An exposed tryptophan sits just ahead of the active-site cysteine pair of bacterial thioredoxin, a small protein that reduces disulfides. Here a nanobody is modelled against that ring and the surrounding surface.

Target sequence: MLIDFKDEEFETKIKNEDISVVQFSAEWCAPCKSLKPIMDKFSDSYKDKANFYYADIENGGINTGSAAGVRGVPTVIVYKKGVEVDRKVGGVAESQMKEFLDKNI

Starting nanobody: QVQLQESGGGLVQAGGSLRLSCAASGSKHEAYSFGWYRQAPGKEREFVAAISSGGSIRYRDSVKGRFTISRDNAKNTVYLQMNSLKPEDTAVYYCAAFYNEGHTSIIYWGQGTQVTVSS

Structure prediction before any mutation:
Amino acid sequence: MLIDFKDEEFETKIKNEDISVVQFSAEWCAPCKSLKPIMDKFSDSYKDKANFYYADIENGGINTGSAAGVRGVPTVIVYKKGVEVDRKVGGVAESQMKEFLDKNI
Amino acid sequence: QVQLQESGGGLVQAGGSLRLSCAASGSKHEAYSFGWYRQAPGKEREFVAAISSGGSIRYRDSVKGRFTISRDNAKNTVYLQMNSLKPEDTAVYYCAAFYNEGHTSIIYWGQGTQVTVSS
């Protein structure tokens, strides 16, 4: 399952990891809710290759989202050693998300 | 294209009250969420309160019981009633509106309104 982080904890963990995947989301965002079970599944599938996180841009993740230029949710960003390497904006089908993750992990 | 206009900020003595308003225009759809955020000089922006279209409400712990968020869906407007104000509430207050647009929820921000609470 995705790991919840606040801005301060989020930055310290992401900067120290080889590959991190972050779903930026909001609690009442319908496409975010649809994507979350897909990303929870992938967090298990890729657990040996990347750490998967959930960042609430309406609360504890607002500053991390702003620093990343997130203007819409859901947005999934792949970080390598704390540096963004790719992102996917919007809710997508499971196969599209798998293609995105395979490309970047 | 959604535009947000905040109003109601100002200077107030500690213990006083202010009411912030934020009107959203330029969308045919109701915002699924409005929120109030604030940023004091030299600090990060922080969450204050949020309200969904269905009336669910969240508050930052430090403002519970003093601040009340409400919305008027017909006017596409969100309000923040701020009572028992403290100097620590001094900040620029921003409203945000969240809209579902297909498979993405888009975030729109206002320009902010200054709230200054003197001791």

All structures and binding effects described are inferred by computation, not observed. Numbering is sequential along each chain and follows no antibody scheme.

At the start, the binder's CDR1 and CDR2 loops gather around the tryptophan, Trp28. CDR3 forms backbone hydrogen bonds with target Arg71, Val73 and Gly91, while the framework meets target Ile62 and Asn63. Each step edits the parent, the best binder so far, and its edits carry forward only if the prediction improves.

## Step 1: Ser56 and Ile107

Our model suggests that changing serine 56 to arginine and isoleucine 107 to leucine hinders recognition. Arg56 still rests against target Trp28. Leu107 keeps its backbone bond to target Arg71 but no longer packs there, and binder Arg58 loses its salt bridge to target Asp56. Isoleucine's branching may fit better.

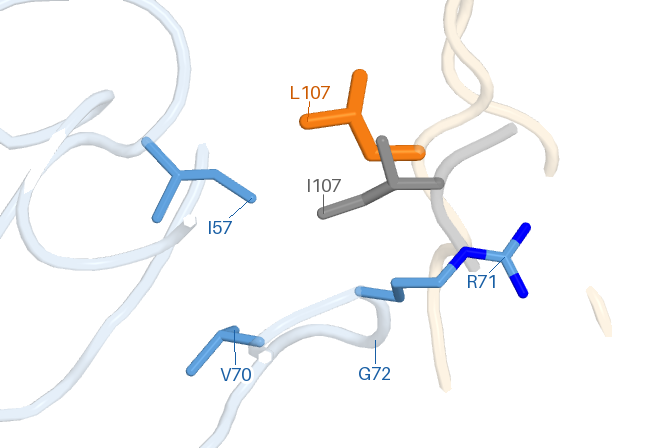
Isoleucine 107 to leucine, with the old side chain gray, the new one orange, and target Ile57, Val70, Arg71 and Gly72 blue. The close-ups each come from a single predicted structure, whose polar contacts are dashed; only those that persist from model to model count as bonds in the text.

## Step 2: Phe98 and Ser105

Predicted affinity after changing phenylalanine 98 to lysine and serine 105 to tyrosine stands far below the parent's. In the parent's CDR3, Phe98 lies against target Ile57 and Glu58, and Ser105 against Cys29 and Val73. The variant has no reliable pose, perhaps because burying a charge in place of a ring is costly.

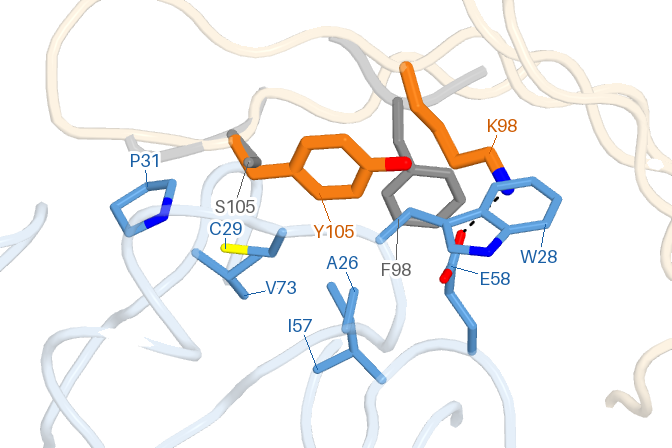
Serine 105 to tyrosine and phenylalanine 98 to lysine, near target Trp28, Cys29, Ile57 and Glu58.

## Step 3: Ser52 and Phe98

Changing serine 52 to leucine and phenylalanine 98 to histidine is expected to weaken binding greatly. The binder cannot be placed with confidence. Leucine could crowd target Trp28, which Ser52 touches from CDR2, and histidine may be too polar beside target Ile57.

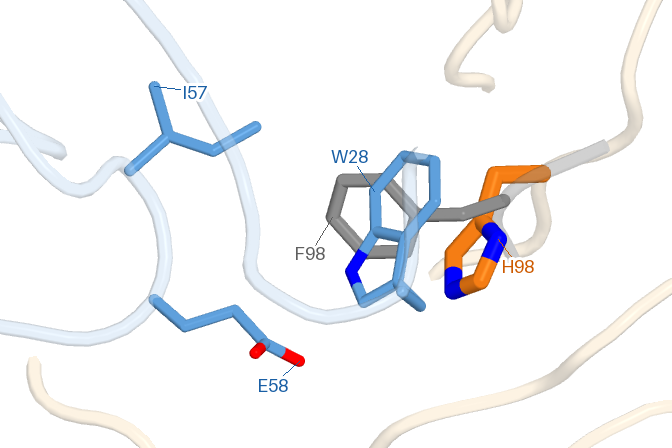
Phenylalanine 98 to histidine, beside target Trp28, Ile57 and Glu58.

## Step 4: Arg58 and Ile107

In the variant with arginine 58 to threonine and isoleucine 107 to tyrosine, modelled recognition is much poorer. No dependable complex emerges. Threonine cannot reproduce the salt bridges from CDR2's Arg58 to target Glu27 and Asp56, and tyrosine may be too large between target Ile57 and Arg71.

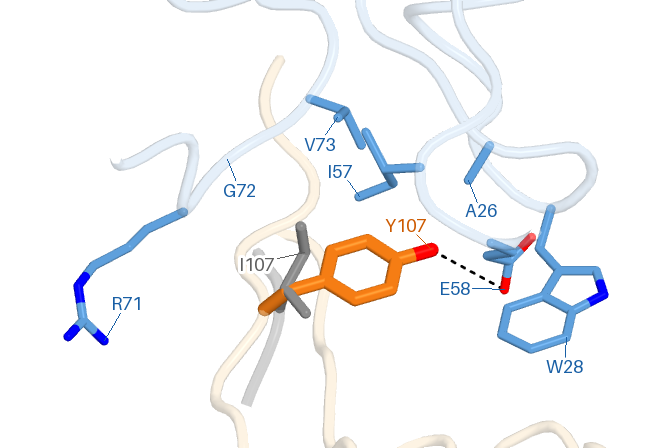
Isoleucine 107 to tyrosine, among target Trp28, Ile57, Arg71 and Val73.

## Step 5: Ser105 and Ile106

Checked in silico, serine 105 to phenylalanine with isoleucine 106 to leucine looks like an upgrade. Phe105 keeps the backbone bond to target Val73 and spreads over Trp28, Cys29 and Pro31, while Leu106, like isoleucine, only grazes target Arg71 and Gly72. Binder Phe98 also reaches the tryptophan, as binder Tyr32 leaves it. Covering this nonpolar patch plausibly explains the gain, although neither edit is tested alone. Both pass into the new parent.

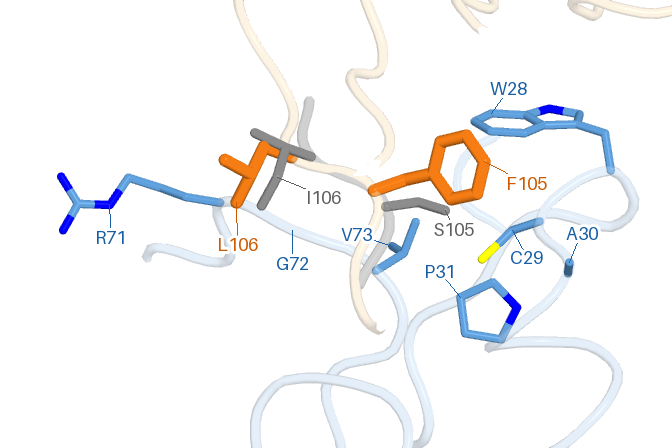
Serine 105 to phenylalanine and isoleucine 106 to leucine, with target Trp28, Cys29, Pro31 and Arg71.

## Step 6: Phe98 and Phe105

The model suggests that phenylalanine 98 to isoleucine with phenylalanine 105 to tyrosine hinders recognition. Tyr105 preserves the old ring's contacts. Ile98 holds target Trp28 but loses Ile57, and binder Ile107 stops packing against target Arg71 and Gly72. The thinner packing points tentatively to position 98.

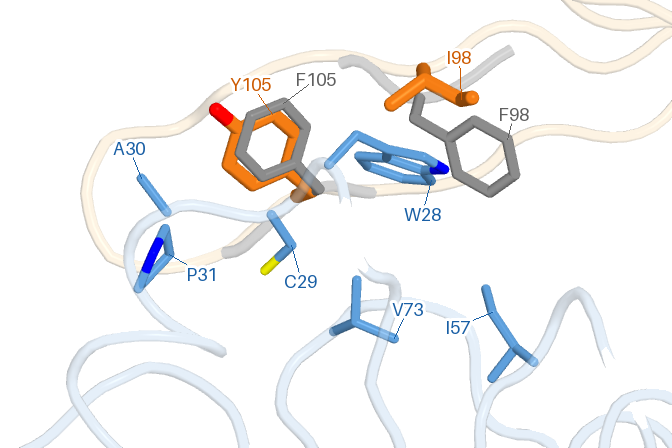
Phenylalanine 105 to tyrosine and phenylalanine 98 to isoleucine, with target Trp28, Pro31 and Ile57.

## Step 7: Gly102 and His103

Computed affinity after changing glycine 102 to valine and histidine 103 to threonine falls far below the parent's. Position 102 still brushes target Pro31, and 103 retains its backbone bond to Gly91. Despite some new contacts elsewhere, binder Phe98 loses target Trp28 and binder Phe105 loses Pro31. Two β-branched residues may distort the CDR3 turn that positions these rings.

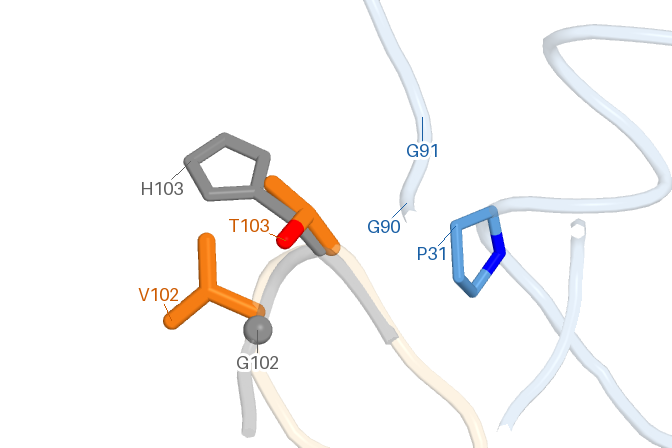
Histidine 103 to threonine and glycine 102 to valine, near target Pro31, Gly90 and Gly91.

## Step 8: Phe98 and Gly102

Changing phenylalanine 98 to isoleucine and glycine 102 to threonine is expected to weaken binding sharply. The variant gives up both the ring against target Trp28 and Ile57 and the flexible glycine near Pro31. With no trustworthy pose, the cause remains open.

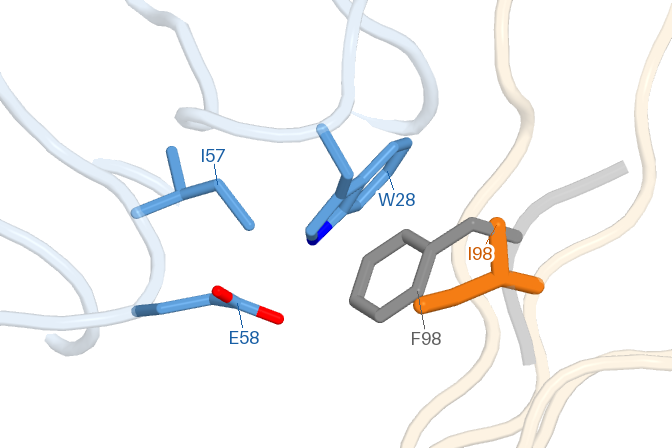
Phenylalanine 98 to isoleucine, beside target Trp28, Ile57 and Glu58.

## Step 9: Ser33 and Phe98

With serine 33 to methionine and phenylalanine 98 to aspartate, predicted recognition is much poorer. In CDR1, Met33 reaches target Trp28, where the parent's serine has no stable contact. Asp98, however, trades nonpolar packing for a negative charge near target Glu58, a likely repulsion. Binder Arg58 also loses its salt bridge to that glutamate.

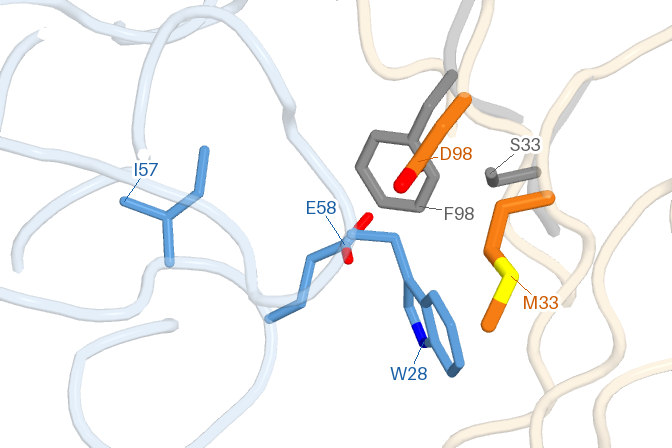
Phenylalanine 98 to aspartate and serine 33 to methionine, with target Trp28, Ile57 and Glu58.

## Step 10: Arg58 and Thr104

In silico, arginine 58 to leucine with threonine 104 to phenylalanine looks like a major downgrade. The model finds no convincing arrangement. Leucine cannot pair with target Glu58, and a phenyl ring may not fit where Thr104 lies close to target Gly72 and Gly90.

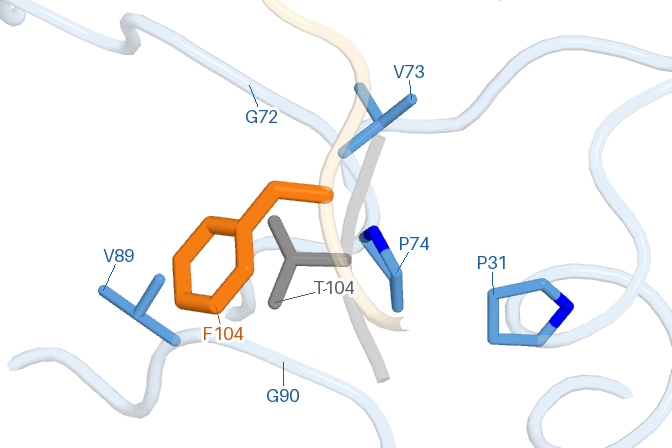
Threonine 104 to phenylalanine, near target Gly72, Val73, Pro74 and Gly90.

## Step 11: Leu106 and Ile107

Our model suggests that leucine 106 to tyrosine with isoleucine 107 to phenylalanine strongly hinders recognition. Position 106 stays peripheral. Phe107 keeps target Arg71 and Gly72 and adds Ile57 and Val70, while binder Phe47 loses target Glu58. These contacts do not explain so large a loss.

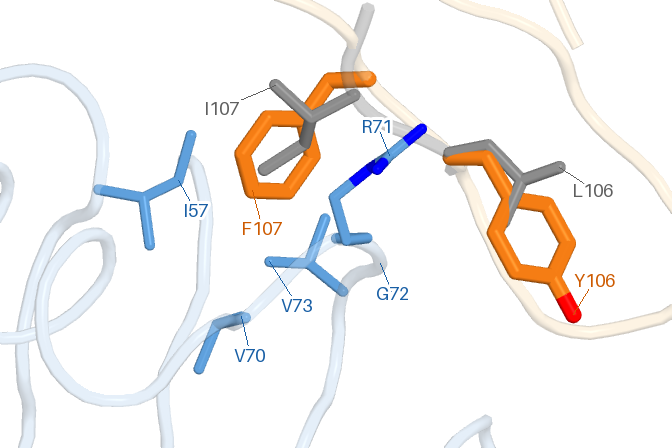
Isoleucine 107 to phenylalanine and leucine 106 to tyrosine, with target Ile57, Val70, Arg71 and Gly72.

## Step 12: Phe98 and Phe105

Predicted affinity after changing phenylalanine 98 to tryptophan and phenylalanine 105 to glycine stands below the parent's. Trp98 touches target Trp28 but misses Ile57. Gly105 preserves the backbone bond to target Val73 yet has no side chain to cover Trp28, Cys29 and Pro31, so less nonpolar surface is probably buried.

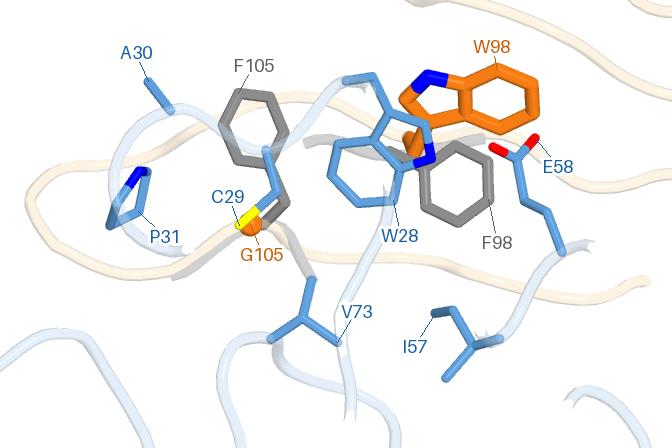
Phenylalanine 105 to glycine and phenylalanine 98 to tryptophan, with target Trp28, Cys29, Pro31 and Ile57.

## Step 13: Phe98 and Phe105

Changing phenylalanine 98 to valine and phenylalanine 105 to tryptophan is expected to weaken binding severely. Both parental rings meet target Trp28, and no credible pose survives their replacement. Valine may leave a gap, and the larger indole may crowd its neighbours.

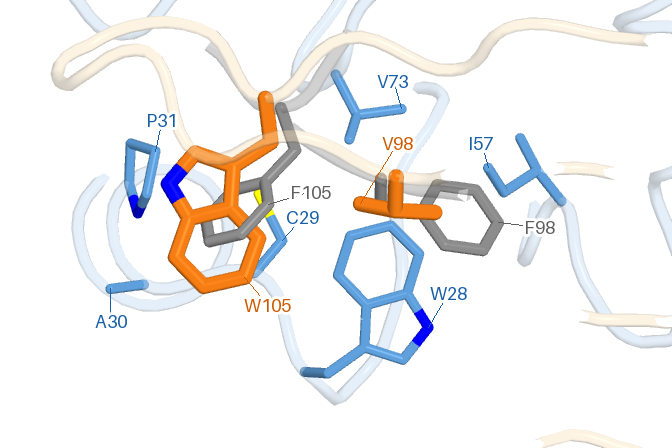
Phenylalanine 105 to tryptophan and phenylalanine 98 to valine, with target Trp28, Pro31 and Ile57.

## Step 14: Asn100 and Phe105

In the variant with asparagine 100 to arginine and phenylalanine 105 to tyrosine, modelled recognition is much better. Asn100 has no consistent partner, whereas Arg100 skims target Ala30 and Pro31. Tyr105 retains the phenylalanine's contacts, and binder Tyr32 returns to target Trp28. These modest changes scarcely account for the size of the gain, though they suggest that tyrosine was not the main liability in step 6. Both edits are kept.

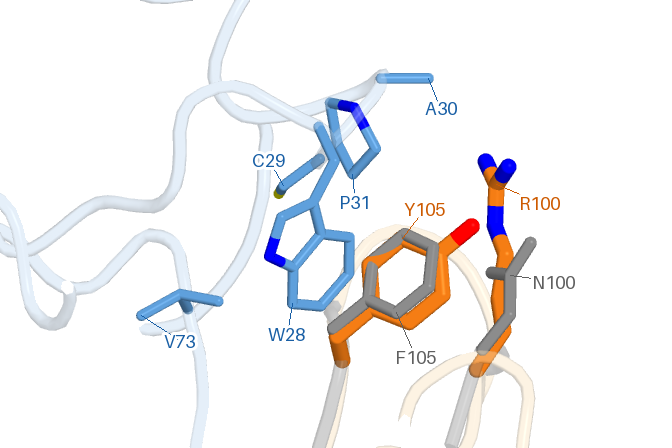
Phenylalanine 105 to tyrosine and asparagine 100 to arginine, with target Trp28, Cys29, Ala30 and Pro31.

## Step 15: Ser33 and Thr104

Checked in silico, serine 33 to arginine with threonine 104 to valine looks like an improvement. Arg33 keeps serine's contact with target Trp28 and adds a salt bridge to Glu58. Val104, similar to threonine in shape but nonpolar, adds target Val73 to Gly72 and Gly90. Binder Arg58 also regains its bridge to target Asp56. Charge pairing and packing may both contribute, and this variant becomes the parent.

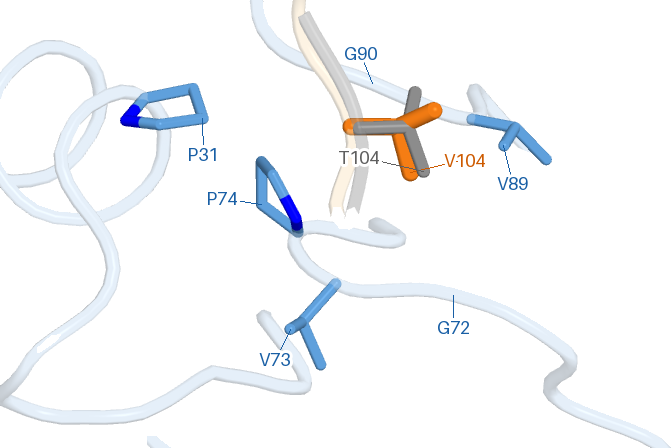
Threonine 104 to valine, near target Gly72, Val73 and Gly90.

## Step 16: Phe98 and Leu106

The model suggests that phenylalanine 98 to threonine with leucine 106 to aspartate greatly hinders recognition. Thr98 hydrogen-bonds to target Glu58 and the formerly peripheral position 106 forms a salt bridge with target Arg71, but the pose shifts. Binder positions 33 and 98 both lose target Trp28, a loss the new polar contacts apparently cannot repay.

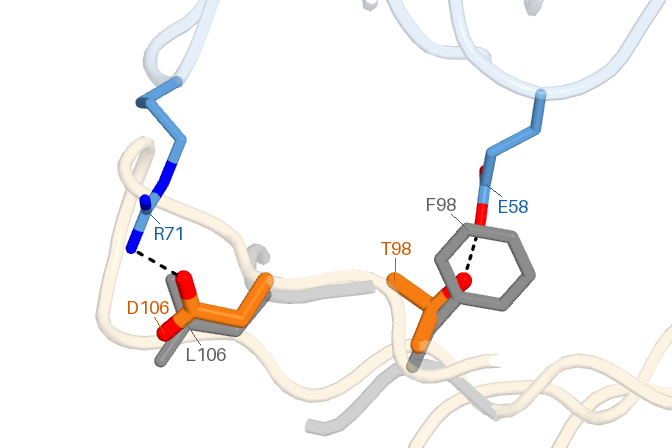
Phenylalanine 98 to threonine and leucine 106 to aspartate near target Glu58 and Arg71, with the old binder laid onto the new pose.

## Step 17: Val104 and Tyr105

Computed affinity after changing valine 104 to proline and tyrosine 105 to tryptophan lies far below the parent's. Pro104 exchanges target Val73 for Val89, and Trp105 adds target Ala30 to tyrosine's contacts. Binder His103 loses its packing against target Gly91, and binder Arg58 its bridge to Asp56. Proline's rigidity or the indole's bulk may strain the loop.

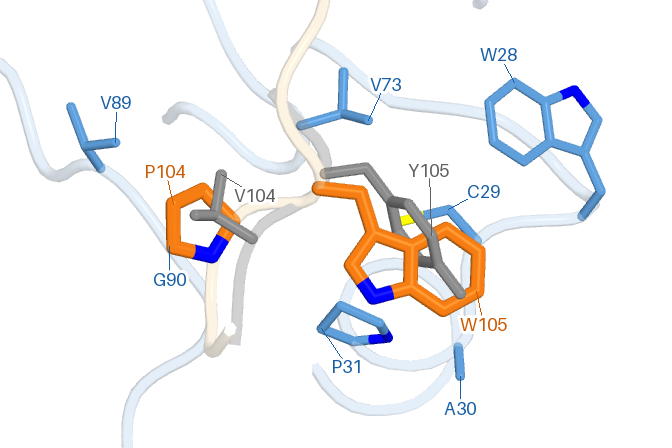
Tyrosine 105 to tryptophan and valine 104 to proline, with target Trp28, Ala30, Val73 and Val89.

## Step 18: Tyr105 and Leu106

Changing tyrosine 105 to phenylalanine and leucine 106 to glutamate is expected to weaken binding greatly. Glu106 forms a salt bridge with target Arg71 and the binder moves. Phe105 leaves target Cys29 and Pro31, switching its backbone bond from Val73 to Arg71. Since phenylalanine sits well in step 5, the acid is the likelier cause, perhaps pulling CDR3 out of register.

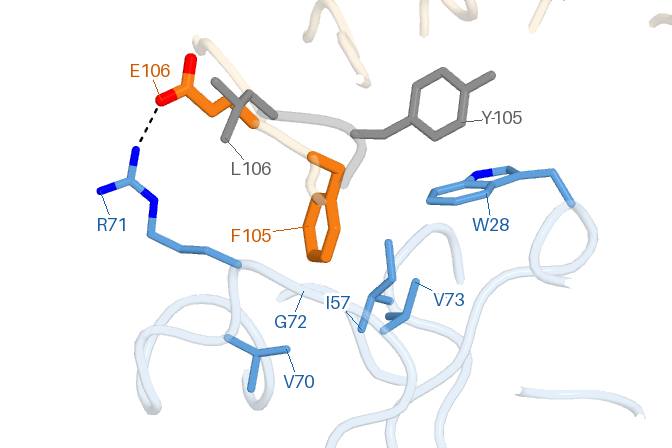
Tyrosine 105 to phenylalanine and leucine 106 to glutamate near target Trp28, Arg71 and Val73, with the old binder laid onto the new pose.

## What the target wants

The best design comes from step 15, with a confidently modelled interface and predicted binding far better than at the start. It carries serine 33 to arginine, asparagine 100 to arginine, threonine 104 to valine, serine 105 to tyrosine and isoleucine 106 to leucine.

Final nanobody: QVQLQESGGGLVQAGGSLRLSCAASGSKHEAYRFGWYRQAPGKEREFVAAISSGGSIRYRDSVKGRFTISRDNAKNTVYLQMNSLKPEDTAVYYCAAFYREGHVYLIYWGQGTQVTVSS

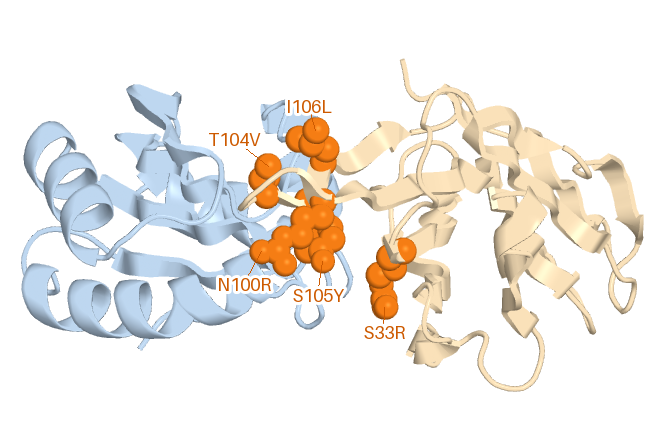
The whole final complex, with the target pale blue, the binder pale orange and side chains that differ from the start as orange spheres.

The predictions favor aromatic cover around target Trp28: tyrosine or phenylalanine at binder position 105, extending over target Cys29 and Pro31, and phenylalanine at 98, reaching target Ile57. Every variant that replaces Phe98 fares worse, although edits always come in pairs, so single-position preferences remain inferences. Beside this core, the predictions favor arginines at binder positions 33 and 58, facing the acidic patch of target Asp56 and Glu58. Binder Arg100, beside target Pro31, accompanies a large gain for less clear reasons.

They also favor a CDR3 that keeps its backbone bonds to target Arg71, Val73 and Gly91, with glycine at 102, histidine at 103, compact valine at 104 and isoleucine at 107. The choices to avoid are polar or charged residues at 98, β-branching at 102, rings at 104 or 107, and glycine or tryptophan at 105. Acids at 106 are likewise disfavored, since their salt bridge to target Arg71 comes with a displaced binder.